# Fitting a helical minibinder to a DUF302 domain

The site poses a problem of mixed chemistry: an acidic helix lies beside exposed leucines and a tryptophan, with arginines nearby. A partner must accommodate both signs of charge while covering nonpolar surface. The target is a DUF302 domain-containing protein from Betaproteobacteria, and the binder has 69 residues.

Target: MVSTHLFGAPHGASRFFIVLLSLLCLSSASFAEDSVVVKVGNSDFRTAHDGLIEAIESEGLVVGSILPFRDMLARTAVGDGTIPYGEAEIVQFCSAVLAAELVREDPVQLTLCPLSIALYTIKGKSSEIRLAYRSSGNATAGRLRAESLLQRIVLRAAELARLRW

Starting binder: QQQRIQQMLFEIEQAARRIIRRNRGNRNGEVYQIARRALRLIREYRRSGGSSDYLRRRIMFLARLLRRM

Modelled complex:
């Protein structure tokens, strides 16, 4: 009489642990770079623009460029009817200290410089302002610092965009 | 119109200078930094010949912000 089933019970618990551990490994992957979006109601594009510039400058940073994104699309797109924005711009800025940290960690991280924040409205919703940036992720200390800086700026810009005139 | 803008900028400038004096003990404070930035933008506006609508709008924004603080 050969009963080997009693020795399988410990293997059942081990296999359950291995399957659970494999599921944890599979669930940790992210395939897409996330955009962070903050919405502000009852505002206007000019107020939000001025708030964003002030939020950047309050960090001791200088705006490098402002790309008039909707106007750029209108010159090269199939017409205004297909453009989803009422207004749209991309504000670019750099922190020399942060940039030095990022490229010291990994030379490829120059692609994170300059930092940028998009300011836009959806067509037909001119009083609902959106502030957005591409997440820098969490893979390094420099990326975490870039993420924290972007978040501080956007939250301050959103607060300033709520100023009523 | 140009005269009204210059009078308004003069009033903003005087208000910002008062704020700076009152806040000398807190130079890292937000209100001090905003007042200094307003003065810098007013000087830049005047150096540009007083024709920059962008700088004027930025100055007016900072003035309104200071009044809420």
């Amino acid at each position: 009489m050969v009963s080997t089933h009693l020795f399988g019970a410990p293997h059942g618990a081990s296999r359950f642990f291995i399957v659970l551990l494999s599921l944890l490994c599979l669930s940790s992957a992210s395939f897409a770079e996330d955009s962070v979006v903050v919405k502000v109601g009852n505002s206007d594009f000019r107020t939000a623009h001025d708030g964003l510039i002030e939020a950047i400058e309050s960090e001791g940073l200088v705006v490098g460029s402002i790309l008039p994104f909707r106007d750029m699309l209108a010159r090269t797109a199939v017409g205004d009817g297909t453009i989803p924005y009422g207004e749209a711009e991309i504000v670019q800025f750099c922190s020399a200290v942060l940039a030095a940290e990022l490229v010291r960690e990994d030379p490829v991280q120059l692609t994170l410089c300059p930092l940028s924040i998009a300011l836009y409205t959806i067509k037909g919703k001119s009083s609902e302002i959106r502030l957005a940036y591409r997440s820098s992720g969490n893979a390094t200390a420099g990326r975490l610092r870039a993420e924290s800086l972007l978040q501080r700026i956007v939250l301050r810009a959103a607060e300033l965009a709520r100023l009523r005139w | 119109q140009q005269q009204r803008i210059q009078q308004m900028l003069f009033e903003i400038e005087q208000a910002a200078r008062r704020i700076i004096r009152r806040n000398r003990g807190n130079r890292n404070g937000e209100v001090y930094q905003i007042a200094r930035r307003a003065l810098r933008l007013i000087r830049e506006y005047r150096r540009s010949g007083g024709s920059s609508d962008y700088l004027r709008r930025r100055i007016m924004f900072l003035a309104r912000l200071l009044r809420r603080m």

All structures and binding changes here are computed predictions, not laboratory measurements. Each step makes substitutions in the parent sequence, the best binder so far.

## Arginine 58 to lysine

Binder Arg58, on helix 3, rests against target Ile53 and forms a salt bridge with Glu57. With lysine, computed binding goes down sharply. No reliable complex emerges despite the conserved charge, suggesting that arginine's reach or broad guanidinium group matters.

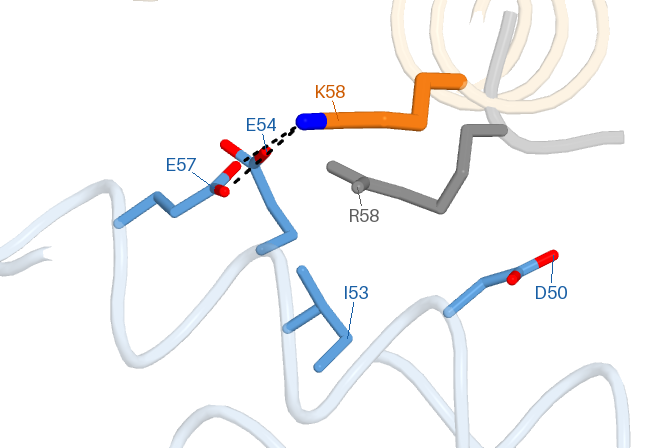
Arginine 58 (gray) to lysine (orange), with target Asp50, Ile53, Glu54 and Glu57 (blue). In every panel, a dashed line is a polar contact in that particular model; the text follows the consensus of the predictions, so the two can differ.

## Tyrosine 54 to leucine, arginine 64 to methionine

On helix 3, Tyr54 touches and hydrogen-bonds to target His49, while Arg64 lies against target Trp165. The pair is predicted to be very harmful. Both replacements remove polar groups, and the binder's placement becomes uncertain.

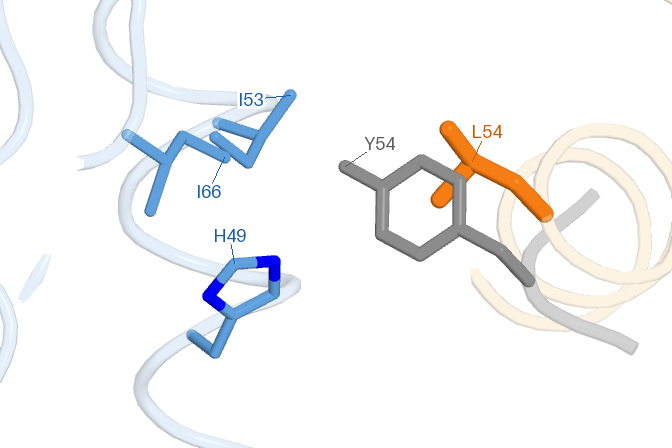
Tyrosine 54 to leucine, with target His49, Ile53 and Ile66.

## Tyrosine 54 to leucine alone

This step changes only the partner of target His49. The variant is expected to be a weaker binder. Leucine, lacking both ring and hydroxyl, makes no lasting contact. The larger loss in the preceding step suggests that methionine at 64 adds its own cost.

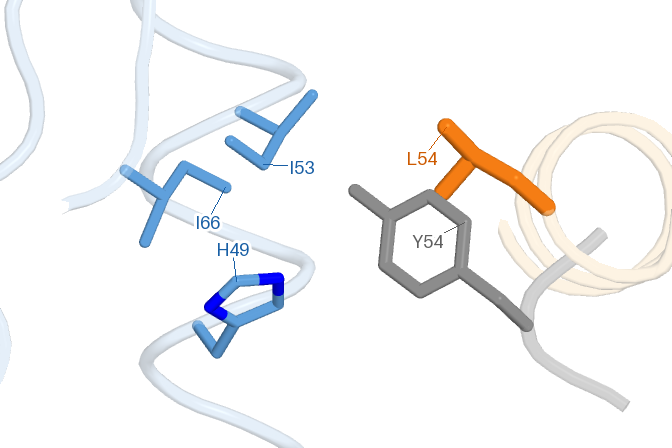
Tyrosine 54 to leucine alone, near target His49, Ile53 and Ile66.

## Arginine 37 to glutamate, arginine 68 to lysine

From helix 2, Arg37 pairs with target Glu54 and Glu57; on helix 3, Arg68 touches target Leu163. The change is computed to be strongly unfavorable. No convincing complex forms, plausibly because the new carboxylate repels both glutamates.

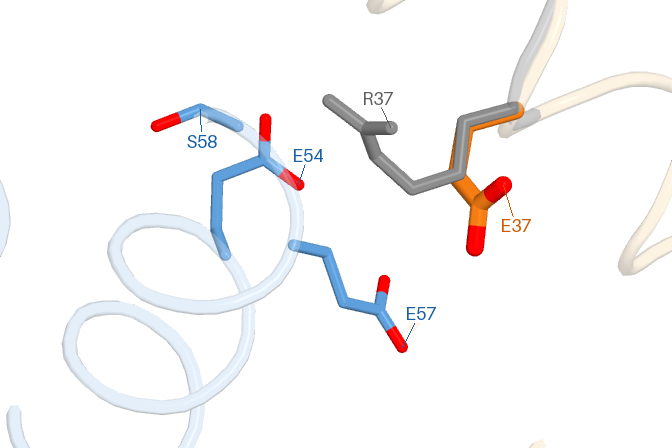
Arginine 37 to glutamate, overlaid on the parent complex near target Glu54 and Glu57.

## Glutamate 30 to alanine, arginine 58 to glycine, leucine 65 to phenylalanine

Binder Glu30 and Arg58 form salt bridges with target Arg156 and Glu57 respectively, and Leu65 meets target Leu160. Computed binding goes down steeply, leaving no dependable arrangement. Losing two ion pairs may be responsible, though glycine also destabilizes helices.

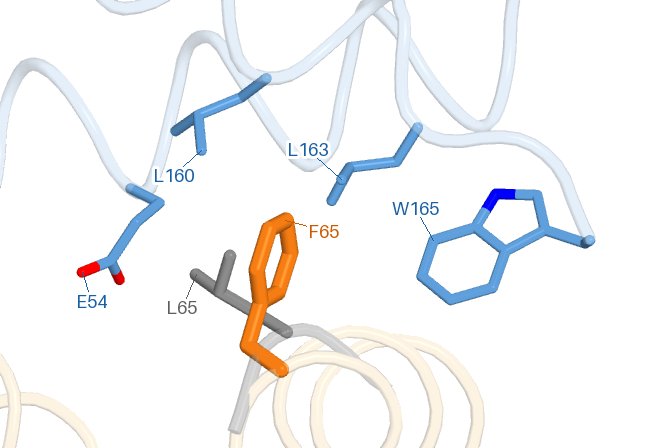
Leucine 65 to phenylalanine, overlaid near target Leu160 and Leu163.

## Isoleucine 34 to histidine, arginine 58 to lysine, phenylalanine 61 to leucine

Ile34 grazes target Glu54, Arg58 pairs with target Glu57, and Phe61 covers target Asp50, Gly51 and Trp165. A much weaker binder is expected, with no settled position. Lysine at 58 does this alone, so the other substitutions cannot be judged.

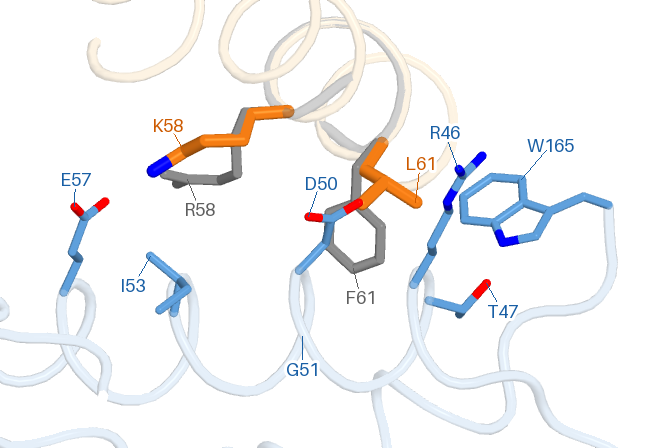
Phenylalanine 61 to leucine and arginine 58 to lysine, overlaid near target Gly51 and Glu57.

## Arginine 57 to glutamate, phenylalanine 61 to tyrosine

Binder Arg57 pairs with target Asp50 but also presses against the target's like-charged Arg46. Phe61 sits over target Gly51. Together the substitutions are predicted to be highly harmful, and docking becomes uncertain. Glutamate may exchange one repulsion for another, while tyrosine's hydroxyl may be costly to bury.

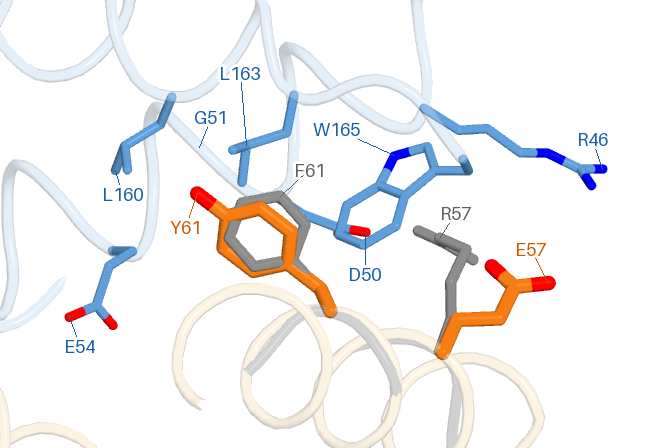
Phenylalanine 61 to tyrosine and arginine 57 to glutamate, overlaid near target Arg46, Asp50 and Gly51.

## Phenylalanine 61 to methionine, arginine 68 to tyrosine

Phe61 and Arg68 reach target Trp165 and Leu163 respectively. Replacing both is computed to be very unfavorable. No clear binding mode remains; perhaps flexible methionine cannot match a flat ring over the target's glycine.

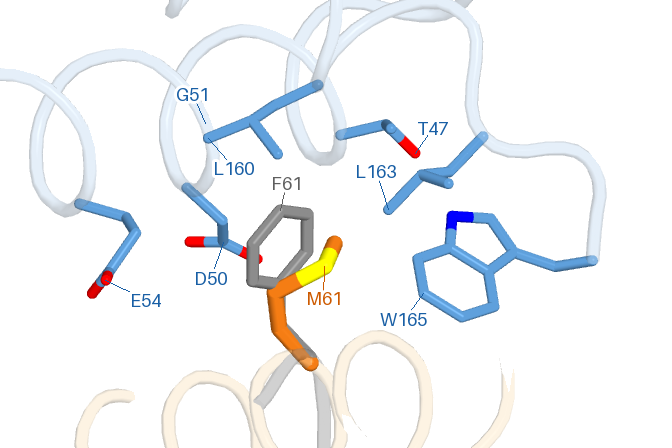
Phenylalanine 61 to methionine, overlaid near target Gly51 and Trp165.

## Leucine 9 to valine, arginine 57 to histidine

Leu9, on helix 1, has no persistent target contact, whereas Arg57 meets target Arg46 and Asp50. Computed binding goes up, and this variant becomes the parent sequence.

His57 gives up the salt bridge but touches and hydrogen-bonds to target Arg46. A mostly neutral imidazole probably relieves the repulsion between two arginines. Val9 also lacks a steady contact, making histidine the likelier cause, although neither is tested alone.

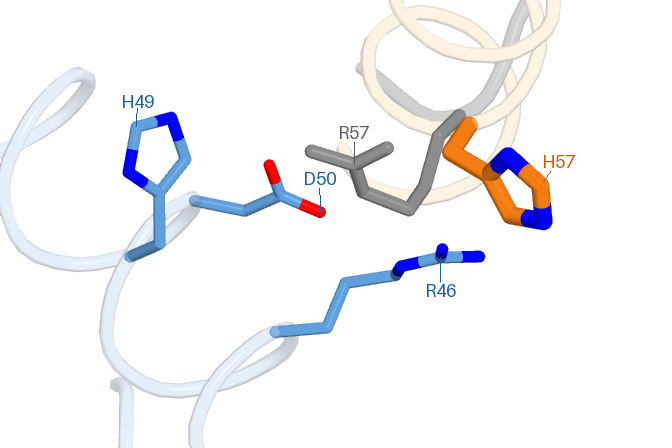
Arginine 57 to histidine, with target Arg46, His49 and Asp50.

## Arginine 64 to glutamate

Arg64 lies against target Trp165. This single substitution is predicted to be severely harmful, leaving no credible complex. An indole ring welcomes a long cationic side chain, and a shorter anion probably suits it poorly.

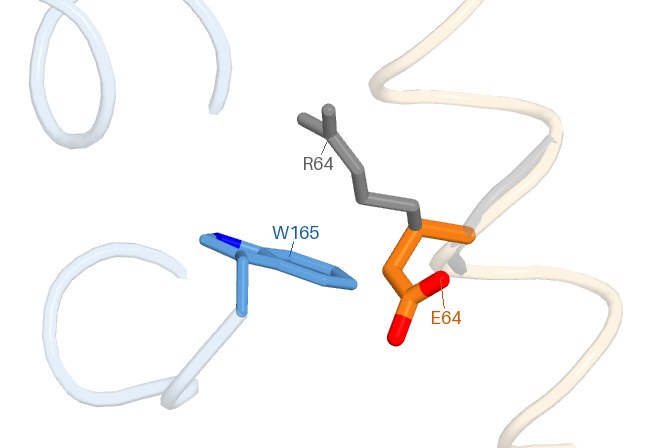
Arginine 64 to glutamate, overlaid beside target Trp165.

## Arginine 40 to isoleucine, leucine 62 to arginine, leucine 65 to tryptophan

In this parent sequence, Arg40 pairs with target Glu57, Leu62 brushes target Glu54, and Leu65 contacts target Leu160. The variant is expected to be a far weaker binder. Its placement is unresolved, possibly through the lost ion pair or tryptophan's bulk.

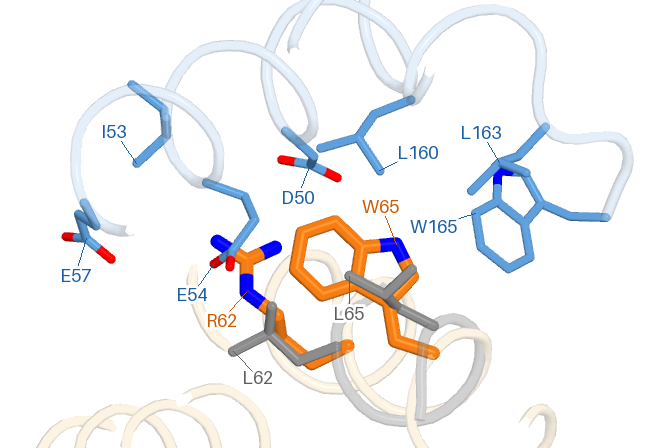
Leucine 65 to tryptophan and leucine 62 to arginine, overlaid near target Glu54 and Leu160.

## Arginine 37 to leucine, phenylalanine 61 to tyrosine

Arg37 bridges target Glu54 and Glu57, while Phe61 covers target Gly51. Computed binding goes down greatly, with no trustworthy fit. Leucine cannot form salt bridges, so tyrosine again need not be the cause.

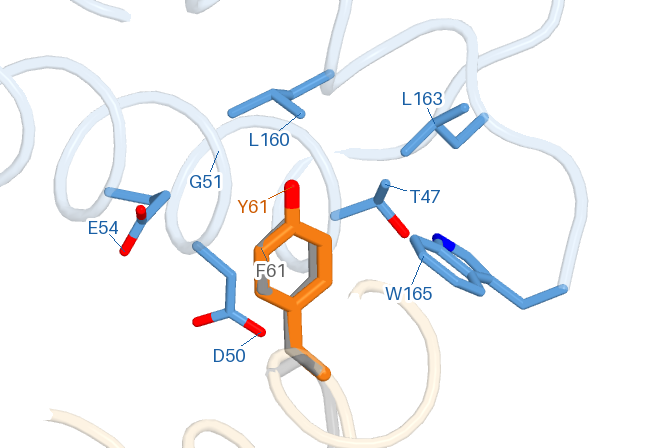
Phenylalanine 61 to tyrosine, overlaid near target Asp50, Gly51 and Trp165.

## Arginine 58 to glutamate, leucine 62 to lysine, arginine 64 to methionine

The original residues meet target Glu57, Glu54 (lightly) and Trp165 respectively. The combination is computed to be highly unfavorable, and no defined complex results. Reversing the charge at 58, opposite an acidic helix, is a likely contributor.

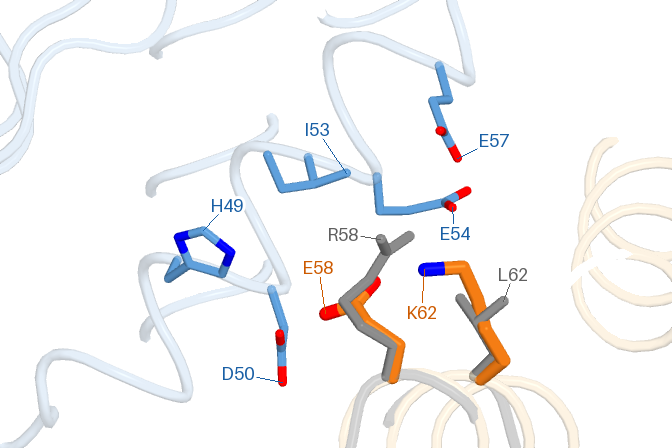
Arginine 58 to glutamate and leucine 62 to lysine, overlaid near target Glu54 and Glu57.

## Arginine 40 to methionine, arginine 64 to glycine

Arg40 pairs with target Glu57, and Arg64 flanks target Trp165. Exchanging both is predicted to be very harmful. The binder finds no reliable seat, perhaps because it sheds positive charge and tryptophan packing together.

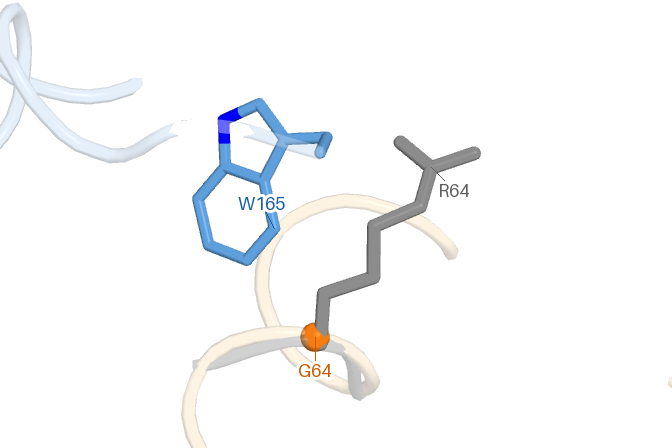
Arginine 64 to glycine, overlaid beside target Trp165.

## Isoleucine 34 to alanine, arginine 40 to glutamate, phenylalanine 61 to leucine

Ile34 skims target Glu54, Arg40 pairs with target Glu57, and Phe61 spans target Asp50, Gly51 and Trp165. Computed binding goes down markedly.

The binder shifts. Leu61 now meets target Asp50, Ile53 and Glu54, Ala34 grazes target Leu160, and Glu40 has no steady partner. Binder Glu30 gains contacts with target Arg156 and Glu159, but Arg37 loses target Glu57 and Tyr54 loses its hydrogen bond to target His49. The new contacts apparently cannot repay these losses.

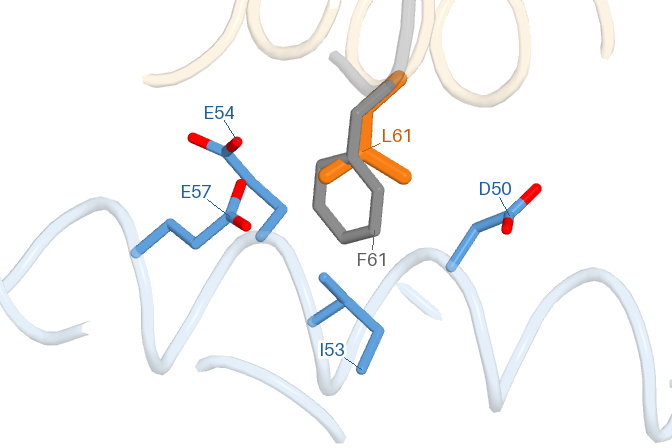
Phenylalanine 61 to leucine, with the parent overlaid on the new complex near target Asp50, Ile53 and Glu54.

## Arginine 58 to glutamine

Arg58 contacts target Ile53 and Glu57. With glutamine, a far weaker binder is expected, and its position is indeterminate. Since neither this neutral amide nor cationic lysine serves, the site seems to need arginine's shape along with its charge.

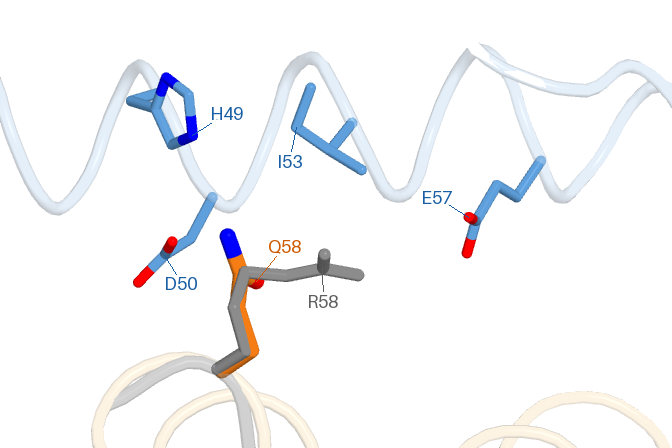
Arginine 58 to glutamine, overlaid near target Ile53 and Glu57.

## Arginine 68 to glutamine

Arg68 now touches target Leu163 and Trp165. The substitution is predicted to be helpful and is carried forward.

Gln68 still contacts target Leu163 and hydrogen-bonds to the backbone of target Arg164. Binder Arg64 also bonds to that backbone, and both it and Phe61 gain contact with target Leu163. The shorter, neutral amide may let helix 3 settle closer to the target's terminal loop.

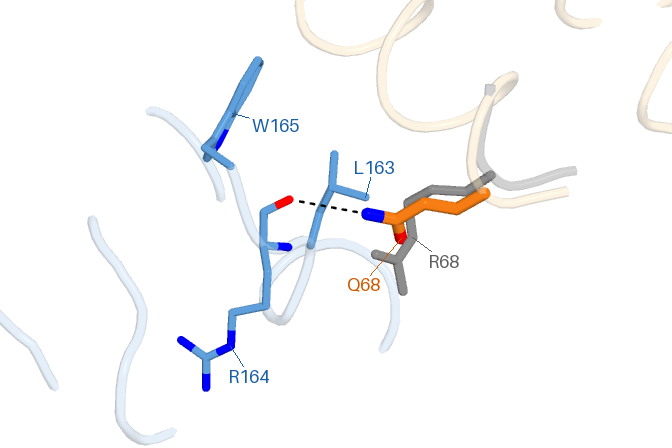
Arginine 68 to glutamine, with target Leu163, Arg164 and Trp165.

## Methionine 60 to arginine, leucine 62 to lysine, arginine 67 to lysine

Met60 rests on target Trp165 and Leu62 on target Glu54; Arg67 has no regular partner. The set is computed to be favorable, and all three enter the parent sequence.

Lys62 forms salt bridges with target Glu54 and Glu57, Arg60 keeps the tryptophan contact, and Lys67 stays unengaged. Binder Phe61 and Leu65 also gain contact with target Glu54. The new ion pairs are the likeliest explanation, though no variant isolates them. Lysine's earlier showing at 62 probably reflects its companion substitutions.

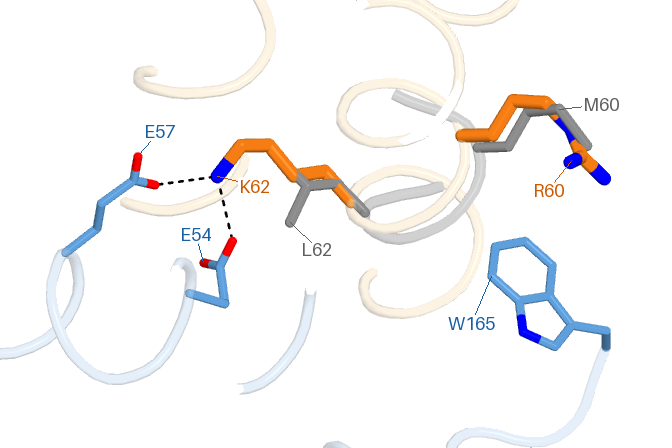
Leucine 62 to lysine and methionine 60 to arginine, with target Glu54, Glu57 and Trp165.

## Arginine 60 to lysine, phenylalanine 61 to asparagine

Arg60 touches target Trp165, while Phe61 now contacts target Asp50, Gly51, Glu54, Leu163 and Trp165. Computed binding goes down drastically, with no well-defined complex. A small polar amide probably cannot fill the ring's central place, though lysine may contribute.

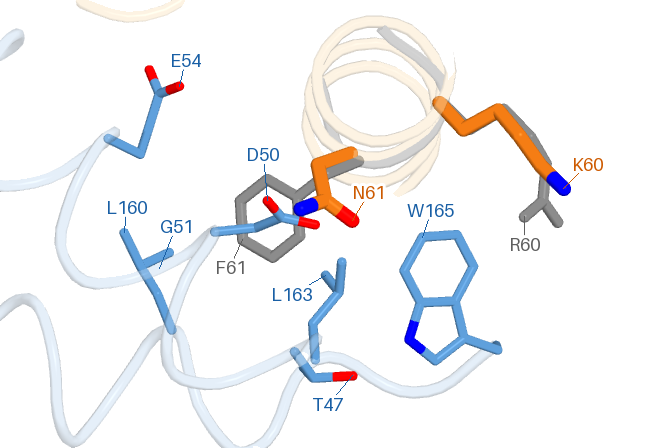
Phenylalanine 61 to asparagine and arginine 60 to lysine, overlaid near target Gly51, Leu163 and Trp165.

## The resulting binder

The best design carries Val9, His57, Arg60, Lys62, Lys67 and Gln68. It is expected to be a much stronger binder than the starting sequence, and its interface is predicted with confidence.

Final binder: QQQRIQQMVFEIEQAARRIIRRNRGNRNGEVYQIARRALRLIREYRRSGGSSDYLRHRIRFKARLLKQM

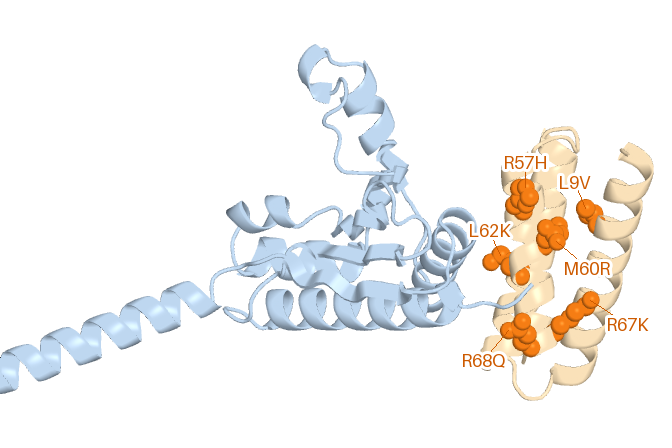
The final complex, with the target pale blue, the binder pale orange and substituted side chains as orange spheres.

## What the target asks of a binder

The predictions favor cations at binder positions 37, 58 and 62, facing target Glu54 and Glu57, with arginine specifically at 58. They favor neutral hydrogen-bonding groups toward the edges: Tyr54 for target His49, His57 for target Arg46, and Gln68 for the terminal loop's backbone. Binder Glu30 complements target Arg156.

Across the nonpolar patch, the favored design places Phe61 over target Gly51, Leu65 against the target's leucines, and Arg60 and Arg64 against target Trp165. Every replacement of Phe61 accompanies a large computed loss, although none is made alone. The predictions argue against acidic side chains facing the glutamates or the tryptophan, against leucine at 54, and against assuming that lysine can stand in for arginine.